# Side-chain substitutions in a minibinder against a Flavobacterium STAS-like protein

The target is a STAS-like domain-containing protein from an unclassified Flavobacterium, and the sequence used here may be a single domain of it.

Target sequence: MVTKNILLVEFNEILFSRKLAEKVFKEKIETELNDKNITLCFDFSGVLTITHSFADEFFKILFLNIGCDNIKEKTTFKNYSDFNKKVLITAMKNNKNIC

The site combines two loop segments of the target, N12 to F16 and L48 to T51, with helical residues including R18, K19 and S53. An 84-residue minibinder meets this surface through its helices 1 and 3.

Starting design: MTDQEIVEEFIVHFDQQMDAAEKLKNEGRFDEAFRIVGEQTRAIFRMLRRFKGDPARVHLHNVFLKIAQEIEAEHERAEAEAAQ

Here is the predicted structure of the unmutated complex.
């Protein structure tokens, strides 16, 4: 089991827009989803804030591509602020309907 | 208000407006979407002026420059789409 660290600040210090969420998926996630030996770690070090539009689209794409149950096995999240945690949790809850 | 608080308030409103503009574009309502984008572009330039020339705020200035570049690129794509 290998953990790949995805440093989100490389995209922007403010993670906003649905298009940026699409870019993150296409550049860093899509090619890794079929490898059973890879776990993805989303590292929020250096990220100033996350918007609801980004977080909503981020989880929507993830749920559509790997399923809600596989998220816990395939992904981890670290280094988010308490405020950003609330945004991420809200987006995750809002997109559970896909599952 | 601290600069951090000002940025956070700005970004919440900005995100709501840009999300609304995206929905309008998806409905083919380009004039309405472009007006919102124009309003937000001007707001970004006000934030750029706020942080300009302050060494302690260079990273914030660069963040808003990157947002401005992304809006410009998206606006060009949307204009091409509308002209079709």
């Amino acid at each position: 089991m290998v953990t790949k660290n995805i440093l989100l600040v490389e995209f922007n210090e403010i993670l906003f827009s649905r298009k940026l969420a699409e870019k993150v998926f296409k550049e860093k996630i899509e090619t890794e989803l079929n490898d059973k030996n890879i776990t993805l770690c989303f590292d929020f070090s250096g990220v100033l804030t996350i918007t609801h539009s980004f977080a909503d689209e981020f989880f929507k794409i993830l749920f559509l591509n790997i399923g809600c149950d596989n998220i816990k096995e395939k992904t981890t999240f670290k280094n988010y602020s308490d405020f950003n945690k609330k945004v991420l949790i809200t987006a995750m809850k809002n997109n559970k309907n896909i599952c | 208000m601290t600069d951090q608080e000002i940025v956070e308030e700005f970004i919440v409103h900005f995100d709501q407006q840009m999300d609304a503009a995206e929905k309008l574009k998806n409905e083919g309502r380009f004039d309405e979407a472009f007006r919102i984008v124009g309003e937000q572009t001007r707001a970004i330039f006000r934030m750029l002026r706020r942080f300009k020339g302050d060494p302690a705020r260079v990273h914030l200035h660069n963040v808003f420059l990157k947002i401005a570049q992304e809006i410009e690129a998206e606006h060009e794509r949307a204009e091409a789409e509308a002209a079709q």

All structures and binding effects described here are computed, and none comes from experiment. Each variant is built on and compared with the working design, the best one found up to that point.

## Binder helix 3 against the target's N12–F16 loop

The first variant combines V63H and I67F in binder helix 3, where V63 rests against target E13 and I14, and I67 against target F16. It is predicted to bind much more weakly, and no reliable pose emerges. Two compact aliphatic side chains have become rings that may not fit against the loop, although their separate effects are unknown.

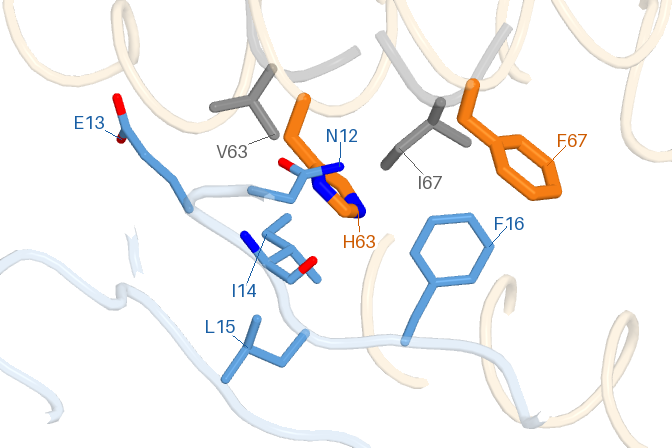
V63H and I67F overlaid on the earlier pose near target E13, I14 and F16, with old side chains gray, new ones orange and target residues blue. Only one of the repeated predictions is pictured each time, with dashes for its possible hydrogen bonds; the text goes by what most predictions agree on, which may be fewer bonds.

V63E changes only the valine that touches target E13 and I14. This variant underperforms badly in silico and cannot be placed with confidence. A carboxylate here would lie near both an acidic and a hydrophobic side chain, so the position probably suits a small nonpolar residue better than either glutamate or histidine.

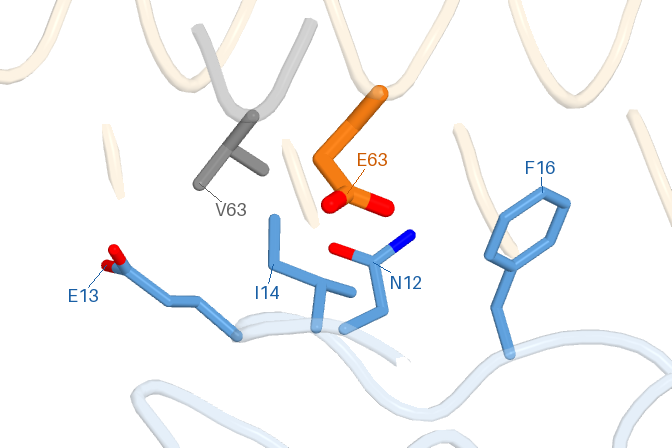
V63E overlaid on the earlier pose, beside target N12, E13, I14 and F16.

## Around target S53, R18 and F16

In binder helix 1, D15 lies against target T51 and S53, hydrogen bonding to both and to the S53 backbone, while D19 forms a salt bridge with target R18. With D15E and D19S together, predicted binding is much weaker and the pose becomes uncertain. One substitution lengthens an acid and the other removes one; either could contribute.

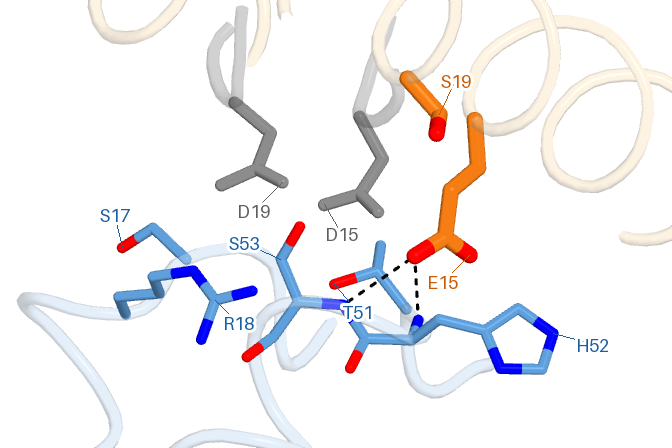
D15E and D19S near target R18, T51, H52 and S53.

E70F replaces a helix 3 glutamate that lies against target F16. The variant is predicted to bind far more weakly, with no dependable pose. Pairing two aromatic rings is chemically plausible, but the space beside F16 may accept a flexible side chain more readily than a rigid ring.

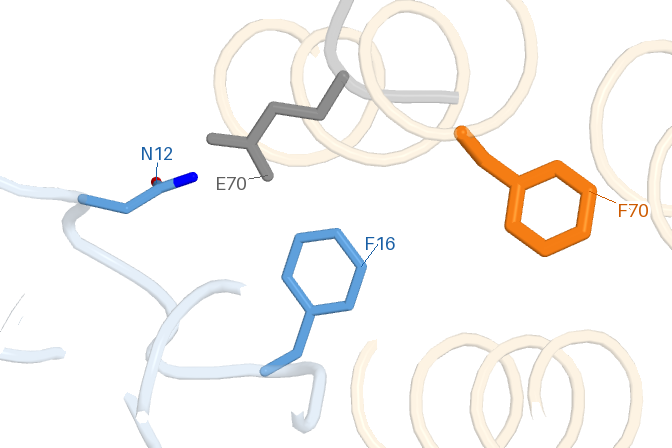
E70F overlaid on the earlier pose, near target N12 and F16.

D15L puts leucine in place of the binder aspartate that hydrogen bonds to target T51 and S53. It underperforms by a wide margin in silico, and the complex is no longer confidently modelled. Leucine branches as aspartate does but cannot accept hydrogen bonds, which would leave the target's hydroxyls and backbone without their partner.

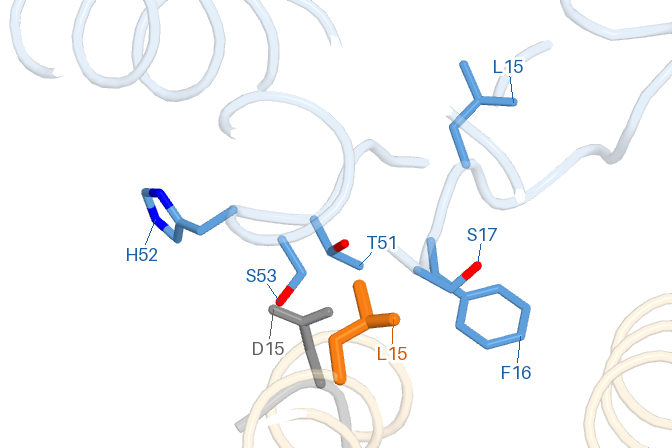
D15L overlaid on the earlier pose, among target F16, S17, T51, H52 and S53.

D15E is next made alone, retaining the charge at target T51 and S53 while adding a methylene. Binding is predicted to be weaker, though the drop is smaller than when D19S accompanied it. The pose is again unreliable, which suggests that the carboxylate must be held at a particular distance from the helix.

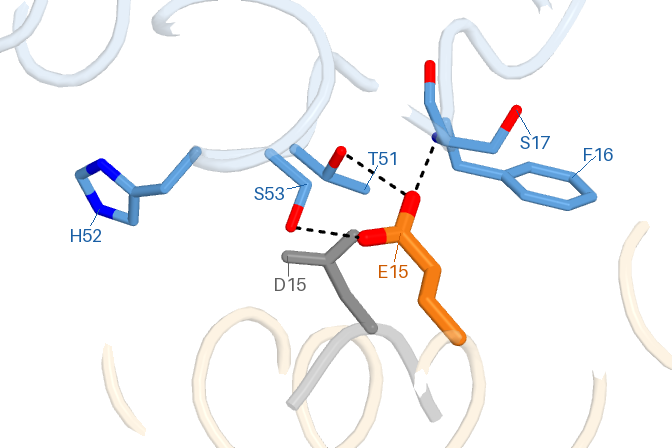
D15E beside target T51, H52 and S53.

D15S offers the same target residues a short, neutral hydroxyl. This variant is predicted to bind much more weakly and yields no trustworthy pose. Polarity alone appears insufficient, perhaps because serine lacks the reach and the paired oxygen atoms of aspartate.

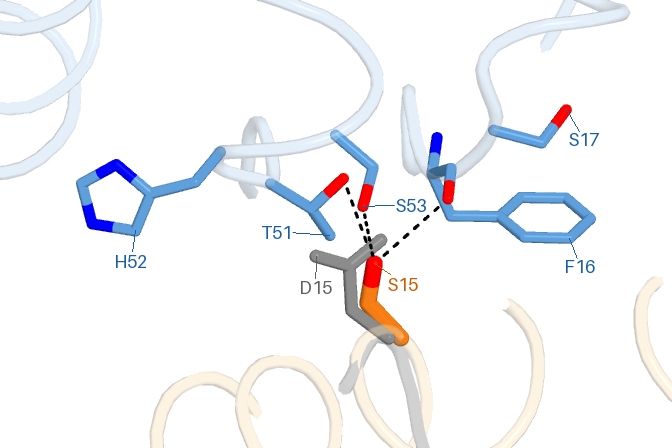
D15S beside target T51, H52 and S53.

## The margins of the interface and beyond

V7L enlarges a helix 1 residue that only grazes target I14 and L48, while I67A trims the helix 3 residue lying on target F16. The pair underperforms in silico, and its placement is uncertain. Lost cover over F16 is a plausible cause, but crowding by the new leucine cannot be excluded.

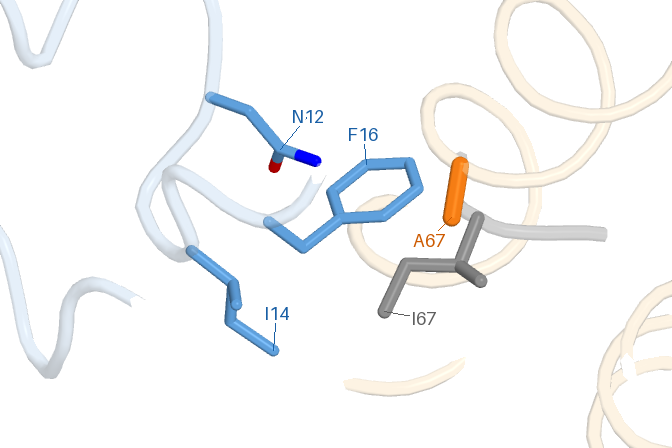
I67A near target N12, I14 and F16.

Binder K66, in helix 3, hydrogen bonds to the backbone of target F11 and leans on target N12. K66N leaves predicted binding essentially unchanged, and the working design is kept. The asparagine loses the hydrogen bond and just brushes N12, so the lysine's contacts seem to contribute little.

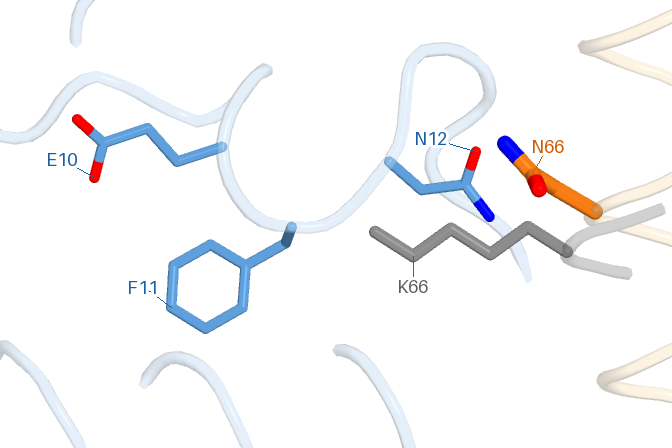
K66N near target E10, F11 and N12.

E22D in helix 1 and E76Q in helix 3 alter binder residues with no persistent target contact. The variant outperforms the working design in silico, and both substitutions are carried forward. Neither new residue engages the target steadily, but binder E70 gains a hydrogen bond to target N12, while binder V63 loses contact with target E13. These changes do not clearly explain the gain, which cannot be assigned to either substitution.

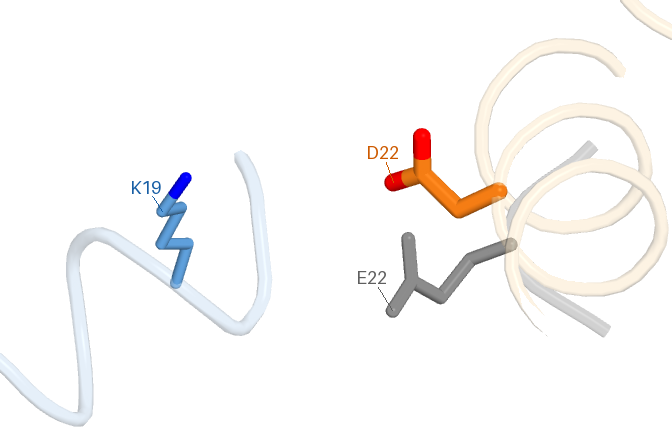
E22D near target K19.

H61F replaces another helix 3 residue that makes no lasting contact with the target. This variant is predicted to bind much more tightly and becomes the working design. F61 also stays off the target, but the pose shifts: binder I11 now packs against target T49 and F83, binder M18 reaches target F16, and the bond from binder E70 to target N12 disappears. The effect is presumably indirect, with the more hydrophobic ring perhaps changing how the binder's helices pack together.

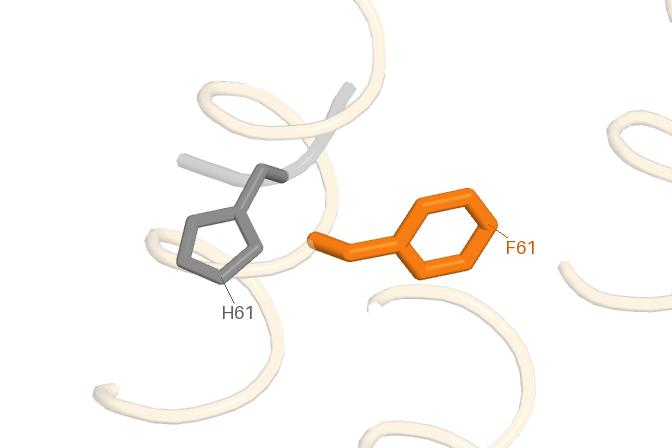
H61F with the old binder overlaid on the new pose, and no target residue near enough to be drawn.

## Binder helix 1 and the neighbouring F64

In the shifted pose, binder D15 hydrogen bonds to target T51 and S53 and to the backbones of H52 and S53. D15L, repeated in this setting, underperforms severely in silico and gives no credible pose. The improved design apparently still depends on these polar contacts.

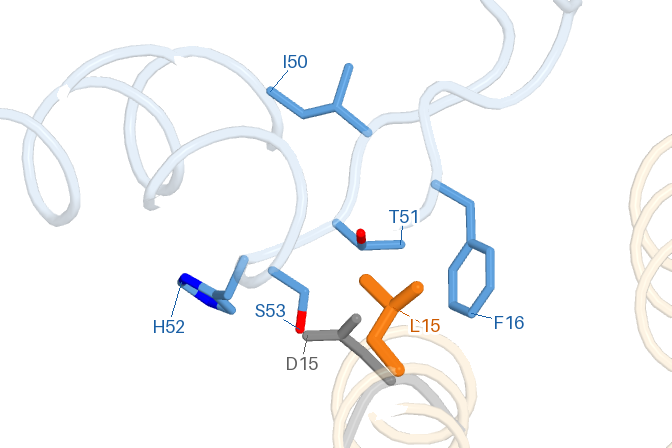
D15L overlaid on the earlier pose, near target I50, T51, H52 and S53.

I11L moves the branch point of the binder side chain resting on target T49 and F83. The prediction is for weaker binding. Leucine keeps those contacts and adds target T51, and binder D22 forms a salt bridge with target K19, but binder F64 loses target T49. Isoleucine's shape may let the neighbouring residues pack better, an advantage that the added contacts do not seem to replace.

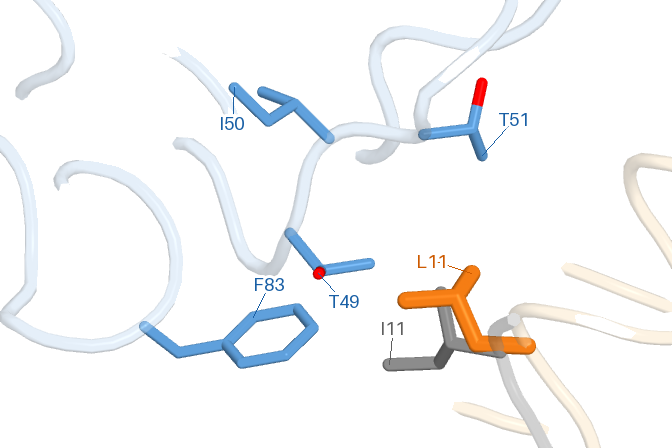
I11L among target T49, I50, T51 and F83.

D19A removes the binder's salt bridge to target R18, and F64L shrinks a helix 3 residue that covers target I14 and T49. Together they perform about as well as the working design in silico, and are not retained. A19 has no steady partner, and L64 keeps only I14. Binder I11 also loses target F83, binder L60 loses target I14, and binder D15 loses its hydrogen bond to target T51. A new salt bridge between binder D22 and target K19 may compensate in part. The R18 bridge thus appears dispensable, at least in this combination.

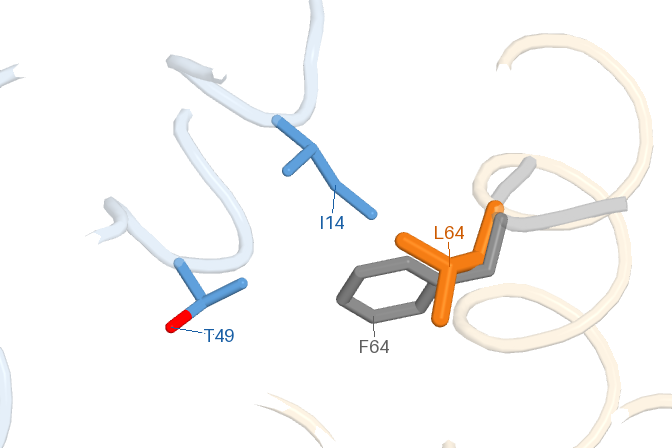
F64L beside target I14 and T49.

D15M places a flexible thioether where the binder aspartate bonds to target T51, H52 and S53. Much weaker binding is predicted, and the model finds no convincing pose. Flexibility probably cannot make up for the missing carboxylate, as methionine is a poor hydrogen-bond acceptor.

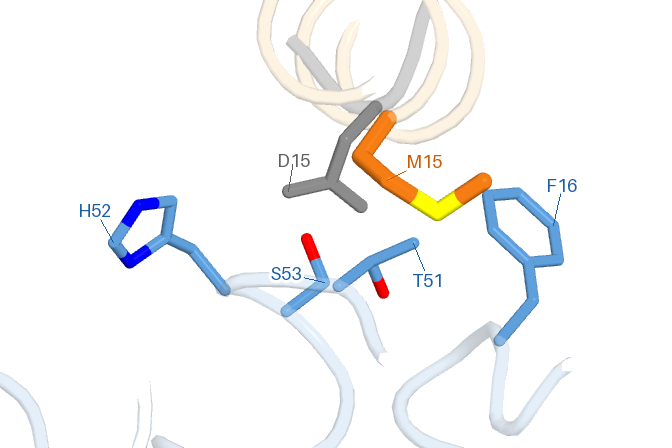
D15M overlaid on the earlier pose, near target F16, T51, H52 and S53.

F14W enlarges the binder ring that packs against target F16. The variant is predicted to bind more tightly and is adopted as the working design. W14 keeps the contact with F16, while binder M18 gives up its own. The broader indole may cover the target's ring more fully, taking over surface previously shared with the methionine.

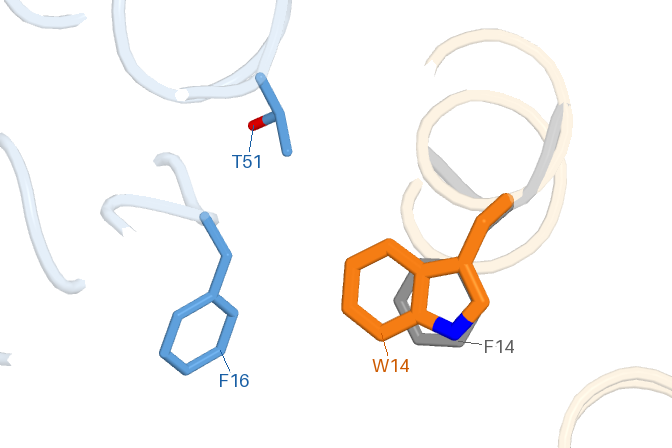
F14W beside target F16 and T51.

D15E is then paired with F64N, altering both the binder's hydrogen bonds at target T51 to S53 and its packing on target I14 and T49. This combination falls far below the working design in silico, with no well-defined pose. D15E was already unfavourable alone in the starting design, and a polar amide against I14 may add to the cost, although F64N is never tested separately.

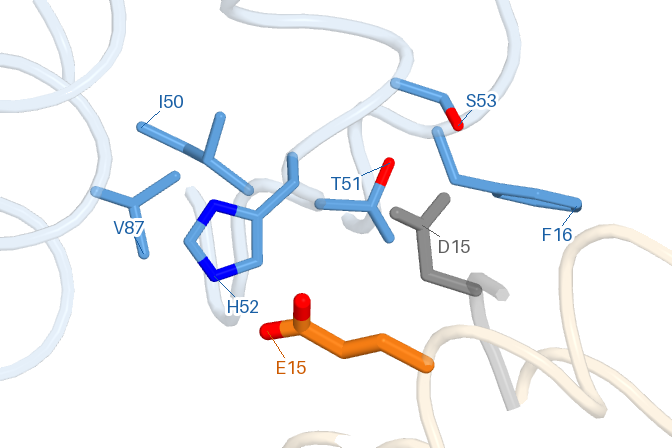
D15E near target I50, T51, H52 and S53.

## What the target asks of a binder

The best design carries F14W, E22D, H61F and E76Q. It is predicted to bind much more tightly than the starting design, and its interface is modelled with confidence.

Final design: MTDQEIVEEFIVHWDQQMDAADKLKNEGRFDEAFRIVGEQTRAIFRMLRRFKGDPARVHLFNVFLKIAQEIEAEHQRAEAEAAQ

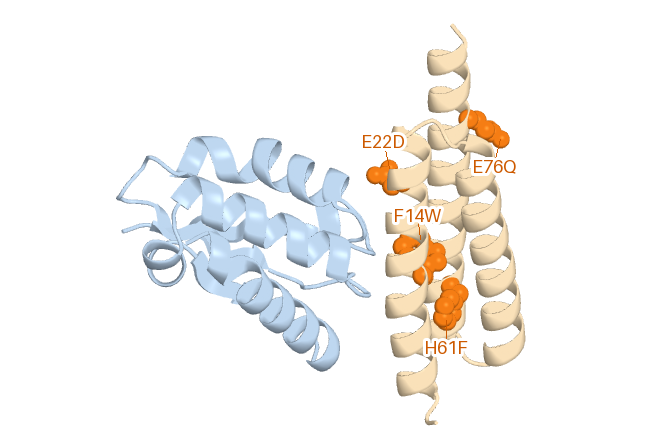
The final complex, with the target pale blue, the binder pale orange and side chains that differ from the start shown as orange spheres.

The predictions favor aspartate at binder position 15, where it hydrogen bonds to target T51 and S53 and the backbones of H52 and S53. Its length and chemistry both appear to matter, since glutamate, serine, leucine and methionine all underperform.

Beside this polar anchor, the models favor closely fitted hydrophobic side chains: tryptophan at binder position 14 against target F16, and isoleucine at position 11 against target T49 and F83. Binder L60, V63, F64 and I67 gather around target I14, with L60 and V63 also reaching target L48 and I67 reaching F16. Away from the contact surface, phenylalanine is preferred to histidine at binder position 61.

The polar rim looks more forgiving. Binder D19 and E74 pair with target R18 and K19, and binder H59 hydrogen bonds to target E13, but D19 can be replaced alongside F64L, and K66 on its own, with little predicted change; E74 and H59 are untested. The predictions argue against any of the tested replacements for binder D15, an acid at position 63, leucine at 11 and phenylalanine at 70. Variants that enlarge or trim binder I67 also fare poorly, though each carries a second substitution.